The target was a (2Fe-2S)-binding protein from Chitinophagia.

Target sequence: MTGIPMQWIKVAENSDALLFNAEQIAVVTVAGQSYCIGRYKEQLFGFAYRCPHAAVPLSDGYIDTHGNVVCPLHFYKFSIVSGRNVSGEGYFLKTWPVECRPDGIYLGLLFTPGPGEDPACG

Starting minibinder sequence: SSPMNANMLFYYFMSVILKESDIELTNELVEEIQDAFYADPEVFEKLDGLRADEAVEVMHDFFKDNGFFSEEDLEEIREVLYEAANQ

A model of the two together, with the target as the first chain:
């Protein structure tokens, strides 16, 4: 969403510079903290690196046809658009906006996180 | 003025509070608010698909119900959010 006054951090020069895996999930690092960027229907979505249930890397999961990232451990599903748990267990996934600008790919944060802190339990 | 999904409305309003108000939002407080937002399926359902001007009262009630701000600060936030949403 262009124009939101977040702390916008450039994480790649373009979408081709993101190291997407076979499941269309890339990992980026800002201030020592990891985040996922998922590609779904030609849009980019930022979400937490670790599953909120058991803290396993969501980059090891997949994005289903409805835009939900599926945790590889217990198969909990979370919308990468909204962060809501869609499998009904009450866990939620933090999401952050991603902007594709002429000069790069930007991840929008409200603040720069501290070292060693992942937004896994939120 | 365009309809937005709930998480984008949340980030928009948090960013407006940070940039347009005198209210101090520490990183710790922002994280607490974010945690409460993502734990509240009712606020997500109320917000999703609203325009920003429609969403201000939903966000006001969310902030009030969770006790994040004084009554004086809540009124300043409401005013700032309406001004931003009507641009």
């Amino acid at each position: 969403m262009t124009g939101i006054p977040m702390q916008w951090i450039k994480v790649a020069e373009n979408s081709d510079a993101l190291l997407f895996n076979a499941e269309q999930i890339a990992v980026v690092t800002v201030a020592g903290q990891s985040y996922c960027i998922g590609r779904y229907k030609e849009q980019l979505f930022g979400f937490a690196y670790r599953c909120p249930h058991a803290a396993v890397p969501l980059s090891d999961g997949y994005i289903d046809t409805h835009g939900n990232v599926v945790c590889p451990l217990h198969f909990y599903k979370f919308s990468i658009v909204s962060g809501r748990n869609v499998s009904g267990e009450g866990y939620f996934l933090k999401t952050w906006p991603v902007e594709c600008r002429p000069d790069g790919i930007y991840l929008g944060l409200l603040f720069t996180p501290g070292p060693g802190e992942d937004p896994a339990c939120g | 003025s365009s309809p937005m999904n709930a998480n984008m409305l949340f980030y928009y309003f948090m960013s407006v509070i940070l940039k347009e108000s005198d209210i101090e939002l520490t990183n710790e407080l922002v994280e607490e608010i974010q945690d409460a937002f993502y734990a509240d399926p009712e606020v997500f359902e109320k917000l999703d698909g609203l325009r920003a001007d429609e969403a201000v009262e939903v966000m006001h009630d969310f902030f009030k119900d969770n006790g994040f701000f004084s009554e004086e600060d809540l009124e300043e936030i409401r005013e700032v959010l309406y001004e931003a949403a009507n641009q």

All structures and effects on binding described here were computed rather than measured, so they may be mistaken.

The first trial, N27→K in the binder's second helix, was predicted to be neutral. N27 had rested against the target's F111, which the lysine only grazed, while the binder's Y12 and L18 picked up contacts with target residues I4 and L110, respectively. The loss and the gains may have offset each other. The starting design remained the running best.

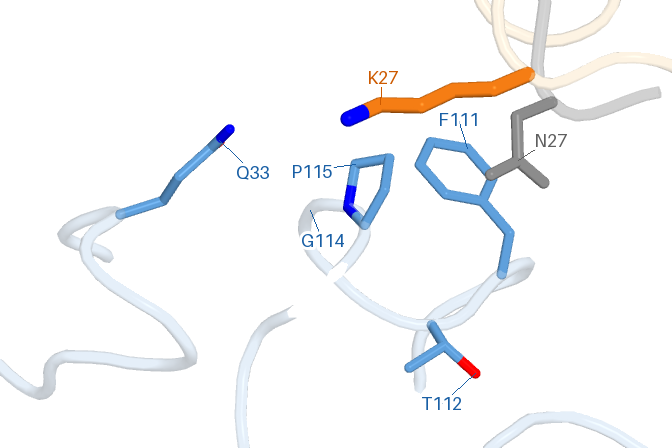
The N27→K site near target residues F111, T112, G114 and P115, with the old side chain in gray, the new one in orange and the target's residues in blue. Only one of the repeated predictions is pictured each time, with dashes for its possible hydrogen bonds; only those that persist from model to model count as bonds in the text.

Y38→I, farther along the same helix, was predicted to weaken binding. The tyrosine had lain against the target's F92, L93 and K94 and formed hydrogen bonds with T95, including its backbone. The variant could not be placed reliably on the target. Isoleucine is shorter and has neither a ring nor a hydroxyl, so it probably could not cover this loop as tyrosine had.

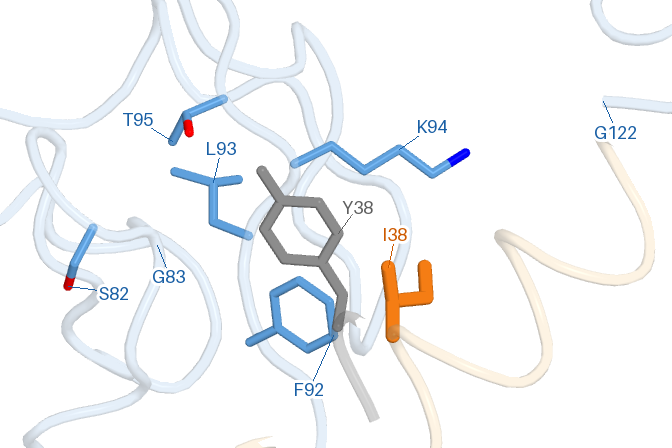
Y38→I beside the target's F92, L93, K94 and T95.

With V30→W, also in the second helix, the modelled interaction got weaker. Valine had sat against the hydrophobic target pair L110 and F111. No dependable arrangement emerged for the tryptophan variant, but a plausible explanation is that its large, rigid ring system needed more room than this site offered.

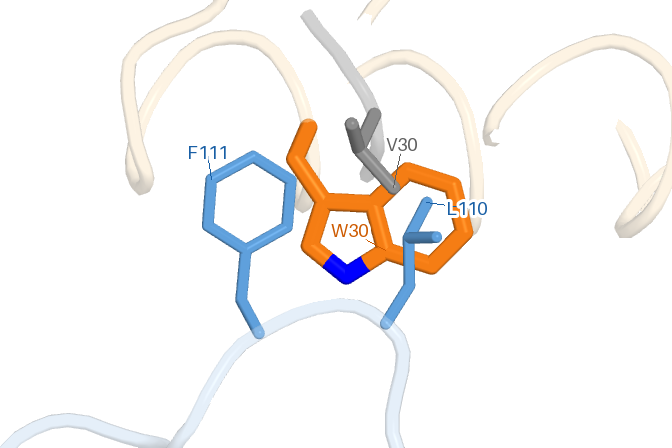
V30→W with target residues L110 and F111.

V30→I, at the same position, was predicted to strengthen binding. Isoleucine touched the target's L110 and F111 just as valine had. It keeps valine's branched shape and adds one carbon, which may have filled the space more snugly. Elsewhere, binder Y11 lost its packing against target T95, and binder S15 lost a hydrogen bond to the backbone of target P5, so the contacts alone did not account for the gain. This variant became the running best.

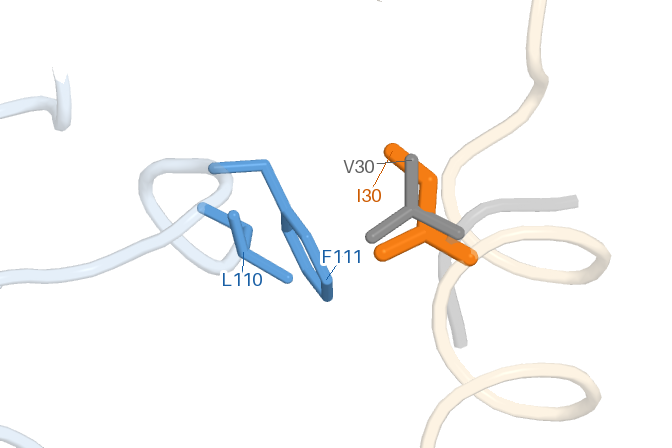
V30→I with target residues L110 and F111.

The next trial combined F37→Q in the second helix with P41→I in the third and was computed to be highly unfavorable. Both original residues had only brushed the target's R84, and the variant's position on the target was uncertain. Such slight contacts explained little. Losing an aromatic side chain or a proline near the junction of two helices might have disturbed the binder's own shape, but neither replacement was tested alone.

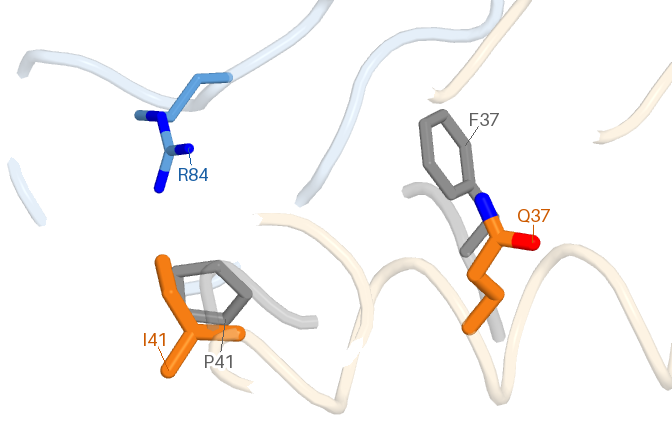
F37→Q and P41→I near the target's R84.

A design carrying Y11→I in the first helix and F37→S in the second was expected to be a much weaker binder. Y11 had nestled among the target's M6, P97 and L110 and hydrogen-bonded to the backbone of T95, whereas F37 had scarcely reached target R84. The new contacts could not be established. An isoleucine side chain cannot form hydrogen bonds, which offered one explanation, although the loss of F37 could equally have been responsible.

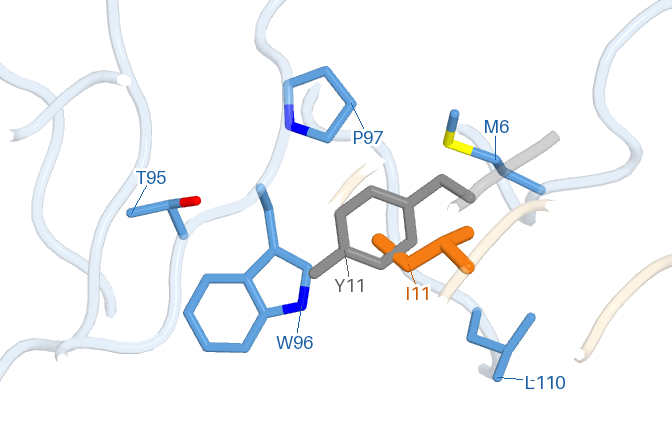
Y11→I among target residues M6, T95, W96, P97 and L110.

D35→S, in the second helix, was predicted to be deleterious. The aspartate had formed a salt bridge with the target's K94 and leaned on F92. The serine variant had no well-defined placement. Being short and uncharged, serine cannot make that salt bridge, which suggested that a negative charge opposite K94 was useful.

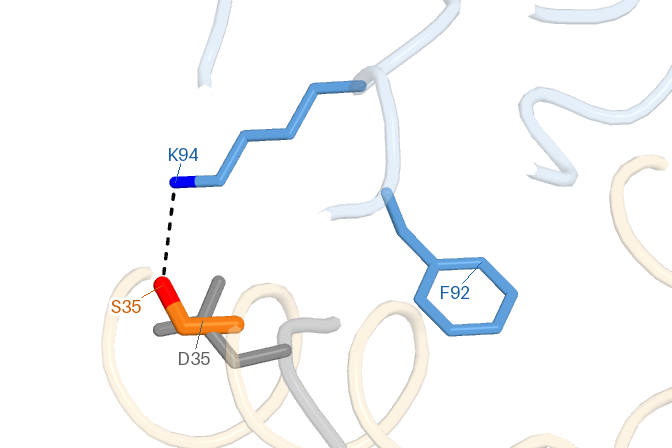
D35→S opposite the target's F92 and K94.

Replacement N7→L, in the first helix, made the modelled interaction much weaker. The asparagine had hydrogen-bonded to the backbone of target V81 and to target T95, linking two separate stretches of the chain. How the variant would sit was unresolved. Leucine is close to asparagine in size but has no polar side-chain atoms, so the loss of those bonds was the likely cause.

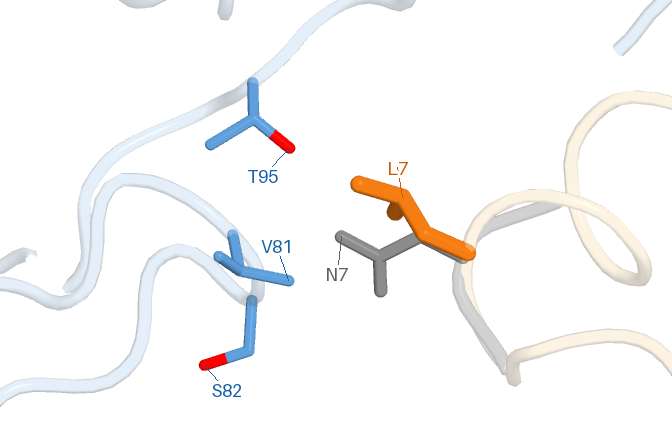
N7→L, overlaid on the earlier design's pose, with target residues V81, S82 and T95.

Together, Y11→Q and N27→R were predicted to weaken binding greatly. They removed the tyrosine that had contacted the target's M6, P97, L110 and T95 backbone, along with the asparagine beside target F111, and no trustworthy complex resulted. The earlier tolerance of lysine at position 27 cast some suspicion on Q11, but arginine differs from lysine in shape and the two effects could not be separated.

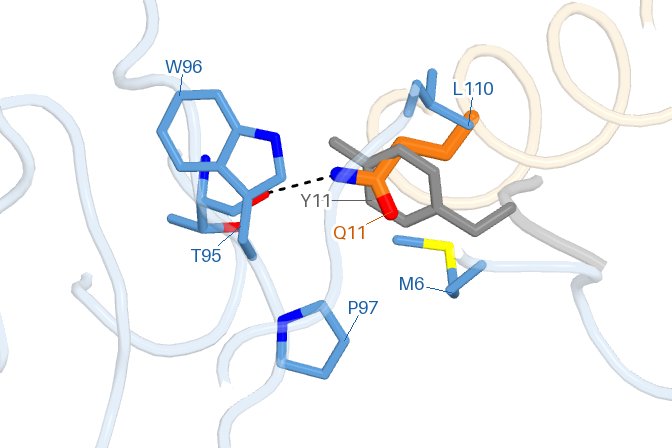
Y11→Q among target residues M6, T95, W96, P97 and L110.

Pairing K19→Q in the first helix with Y38→V in the second was computed to be strongly unfavorable. K19 had lain against target P5. In the running best, Y38 touched the target's G83, F92 and K94 and made hydrogen bonds with R84 and T95. The variant's binding geometry remained unclear. Valine, like isoleucine before it, may have been too small to stand in for the ring, though the glutamine could also have contributed.

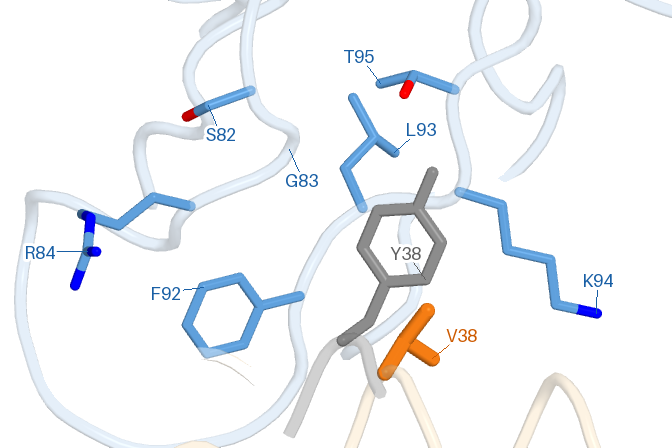
Y38→V with the target's G83, R84, F92, K94 and T95.

When N7→L and I30→W were made together, the modelled interaction became far weaker. N7 had supplied hydrogen bonds to the target's V81 and T95, and I30 had fitted against target L110 and F111. No convincing placement was found for the variant. Each new residue had already been unfavorable on its own, and the pair probably combined lost polar contacts with crowding.

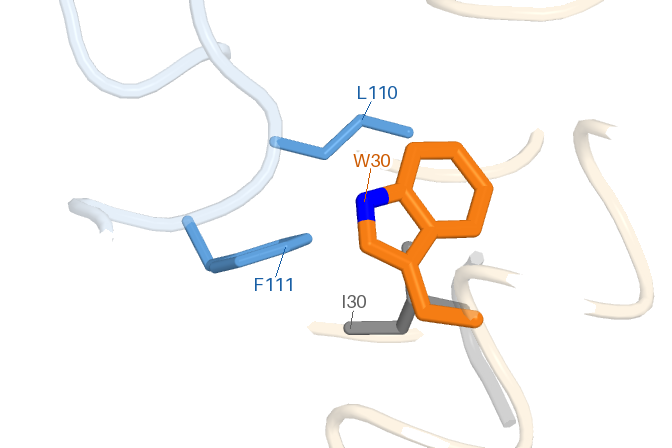
I30→W, overlaid on the earlier design's pose, with target residues L110 and F111.

K19→V alone was predicted to be severely deleterious. The lysine's contact had been with target P5, and where the valine would lie could not be determined. Lysine has a long, flexible hydrocarbon stem that can rest on a proline ring, while valine is shorter and less suited to a helix. Either difference may have mattered, but the contact itself did not explain so large an effect.

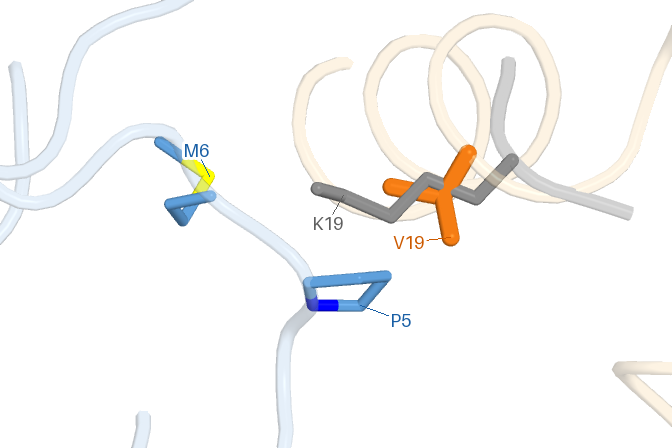
K19→V near target residues P5 and M6.

The E31→G variant, altered in the second helix, was expected to be a far weaker binder. Glutamate had touched the target's F111, and the glycine design gave no reliable picture of the complex. Glycine removes the side chain altogether and makes the backbone more flexible. It may therefore have loosened the helix that presented the binder's I30, D35 and Y38 to the target.

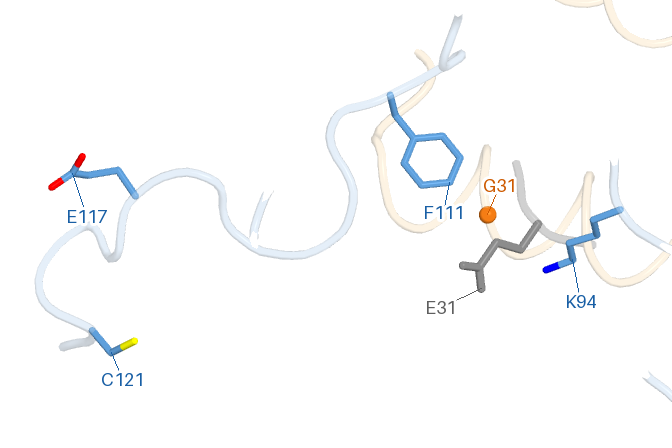
E31→G with the target's K94, F111, E117 and C121.

A39→L, near the end of the second helix, was computed to be unfavorable. Leucine contacted target F92 as alanine had. Binder Y11 also regained its packing against target T95, and binder S15 its hydrogen bond to the backbone of target P5. These contacts did not explain the decline, a reminder that added contacts need not improve a design. The running best still carried only V30→I.

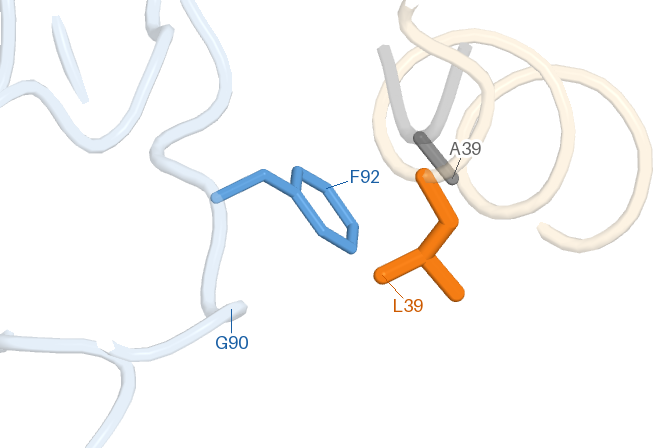
A39→L beside target residues G90 and F92.

Y38→W was predicted to strengthen binding greatly. Tryptophan kept the tyrosine's contacts with the target's G83, F92 and K94 and added L93. The hydrogen bonds to target R84 and T95 disappeared, and one formed between the backbones of W38 and target F92. Nearby, binder Y11 exchanged its contact with target P97 for packing and a hydrogen bond with W96, and binder E31 gained a salt bridge to target K94.

Set beside the isoleucine and valine trials, this suggested that a broad aromatic surface mattered more at position 38 than the tyrosine's hydroxyl. The design with I30 and W38 became the running best.

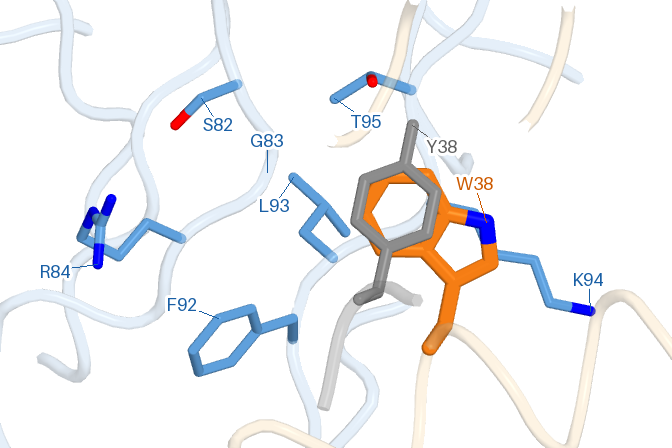
Y38→W with the target's G83, R84, F92, L93, K94 and T95.

Y11→N in the first helix, together with E45→D in the third, was predicted to be beneficial. Asparagine retained the contact with target M6 and the hydrogen bond to the T95 backbone, while giving up the tyrosine's packing against target T95, W96 and L110. Aspartate preserved the glutamate's salt bridge to target R84 with a shorter side chain. Binder S15 gained a contact with target M6, and binder M8 lost one with target I4.

A ring was evidently dispensable at position 11 in this setting. Glutamine can also form hydrogen bonds, so its earlier showing may have reflected its length or the different residues around it. Neither N11 nor D45 could be credited alone, and both were carried into the running best.

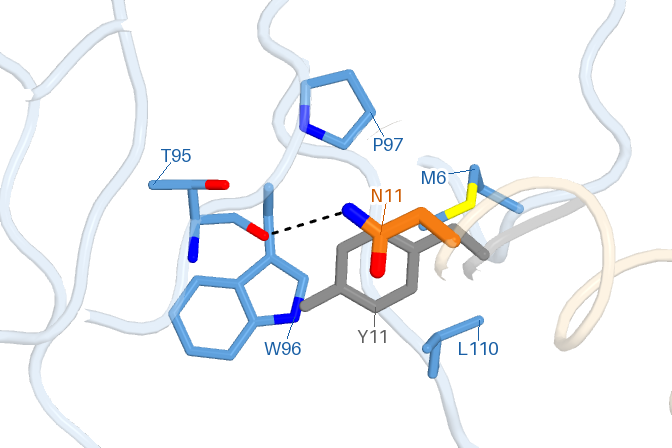
Y11→N among target residues M6, T95, W96, P97 and L110.

With K19→Y, the modelled interaction got much weaker. Tyrosine still met the target's P5, and the only contact lost was between binder I30 and target T112, which hardly explained the size of the change. Taken with the valine result, it suggested that lysine's flexibility or charge offered something beyond contact with P5. K19 was retained.

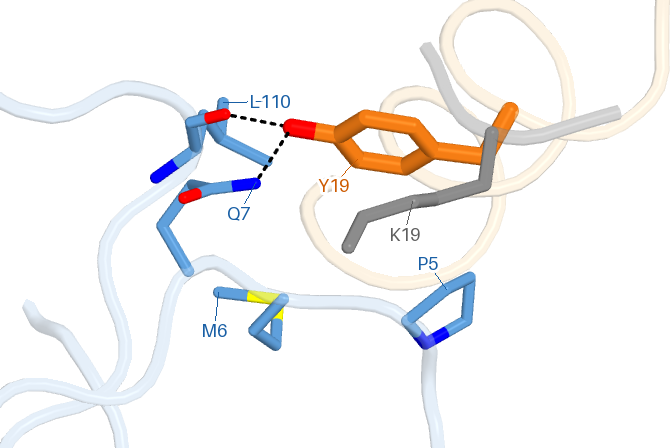
K19→Y near the target's P5, M6, Q7 and L110.

The best design overall carried Y11→N, V30→I, Y38→W and E45→D. It was expected to be a much stronger binder than the starting design, and its interface was predicted with confidence.

Final sequence: SSPMNANMLFNYFMSVILKESDIELTNELIEEIQDAFWADPEVFDKLDGLRADEAVEVMHDFFKDNGFFSEEDLEEIREVLYEAANQ

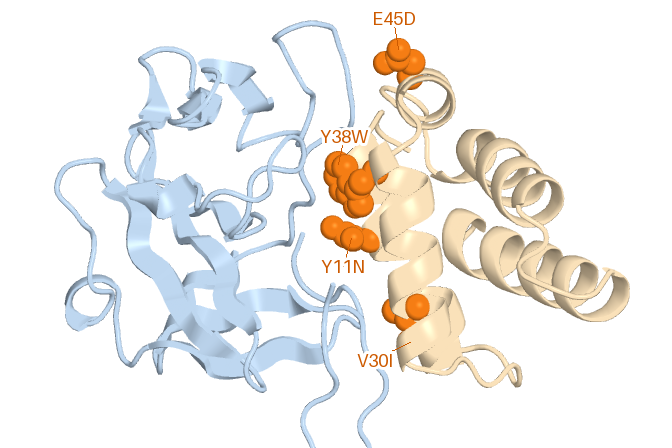
The whole final complex, with the target in pale blue, the binder in pale orange and the side chains that differ from the start as orange spheres.

Against this target, the predictions favored hydrophobic side chains sized to their sites. Binder position 38 did best with a large aromatic residue, tryptophan, spread over the target's G83, F92, L93 and K94. Position 30 did best with the more compact isoleucine against target L110 and F111. In the final model, the binder's M14, L18 and Q34 also gathered around L110, although those positions were never varied.

Around these patches, the favored designs kept specific polar partners. Binder N7 hydrogen-bonded to target V81 and T95, and position 11 reached the T95 backbone with either tyrosine or asparagine. Acidic binder residues faced the target's positive charges, with D35 opposite K94 and both D45 and the untested D48 opposite R84. Lysine was preferred at binder position 19, beside target P5, while position 27 accepted asparagine or lysine.

The predictions argued against smaller branched residues at binder position 38, tryptophan at 30, leucine at 7 or 39, serine at 35, glycine at 31, and valine or tyrosine at 19. They also suggested caution in replacing the binder's F37 or P41, though that evidence came only from paired replacements.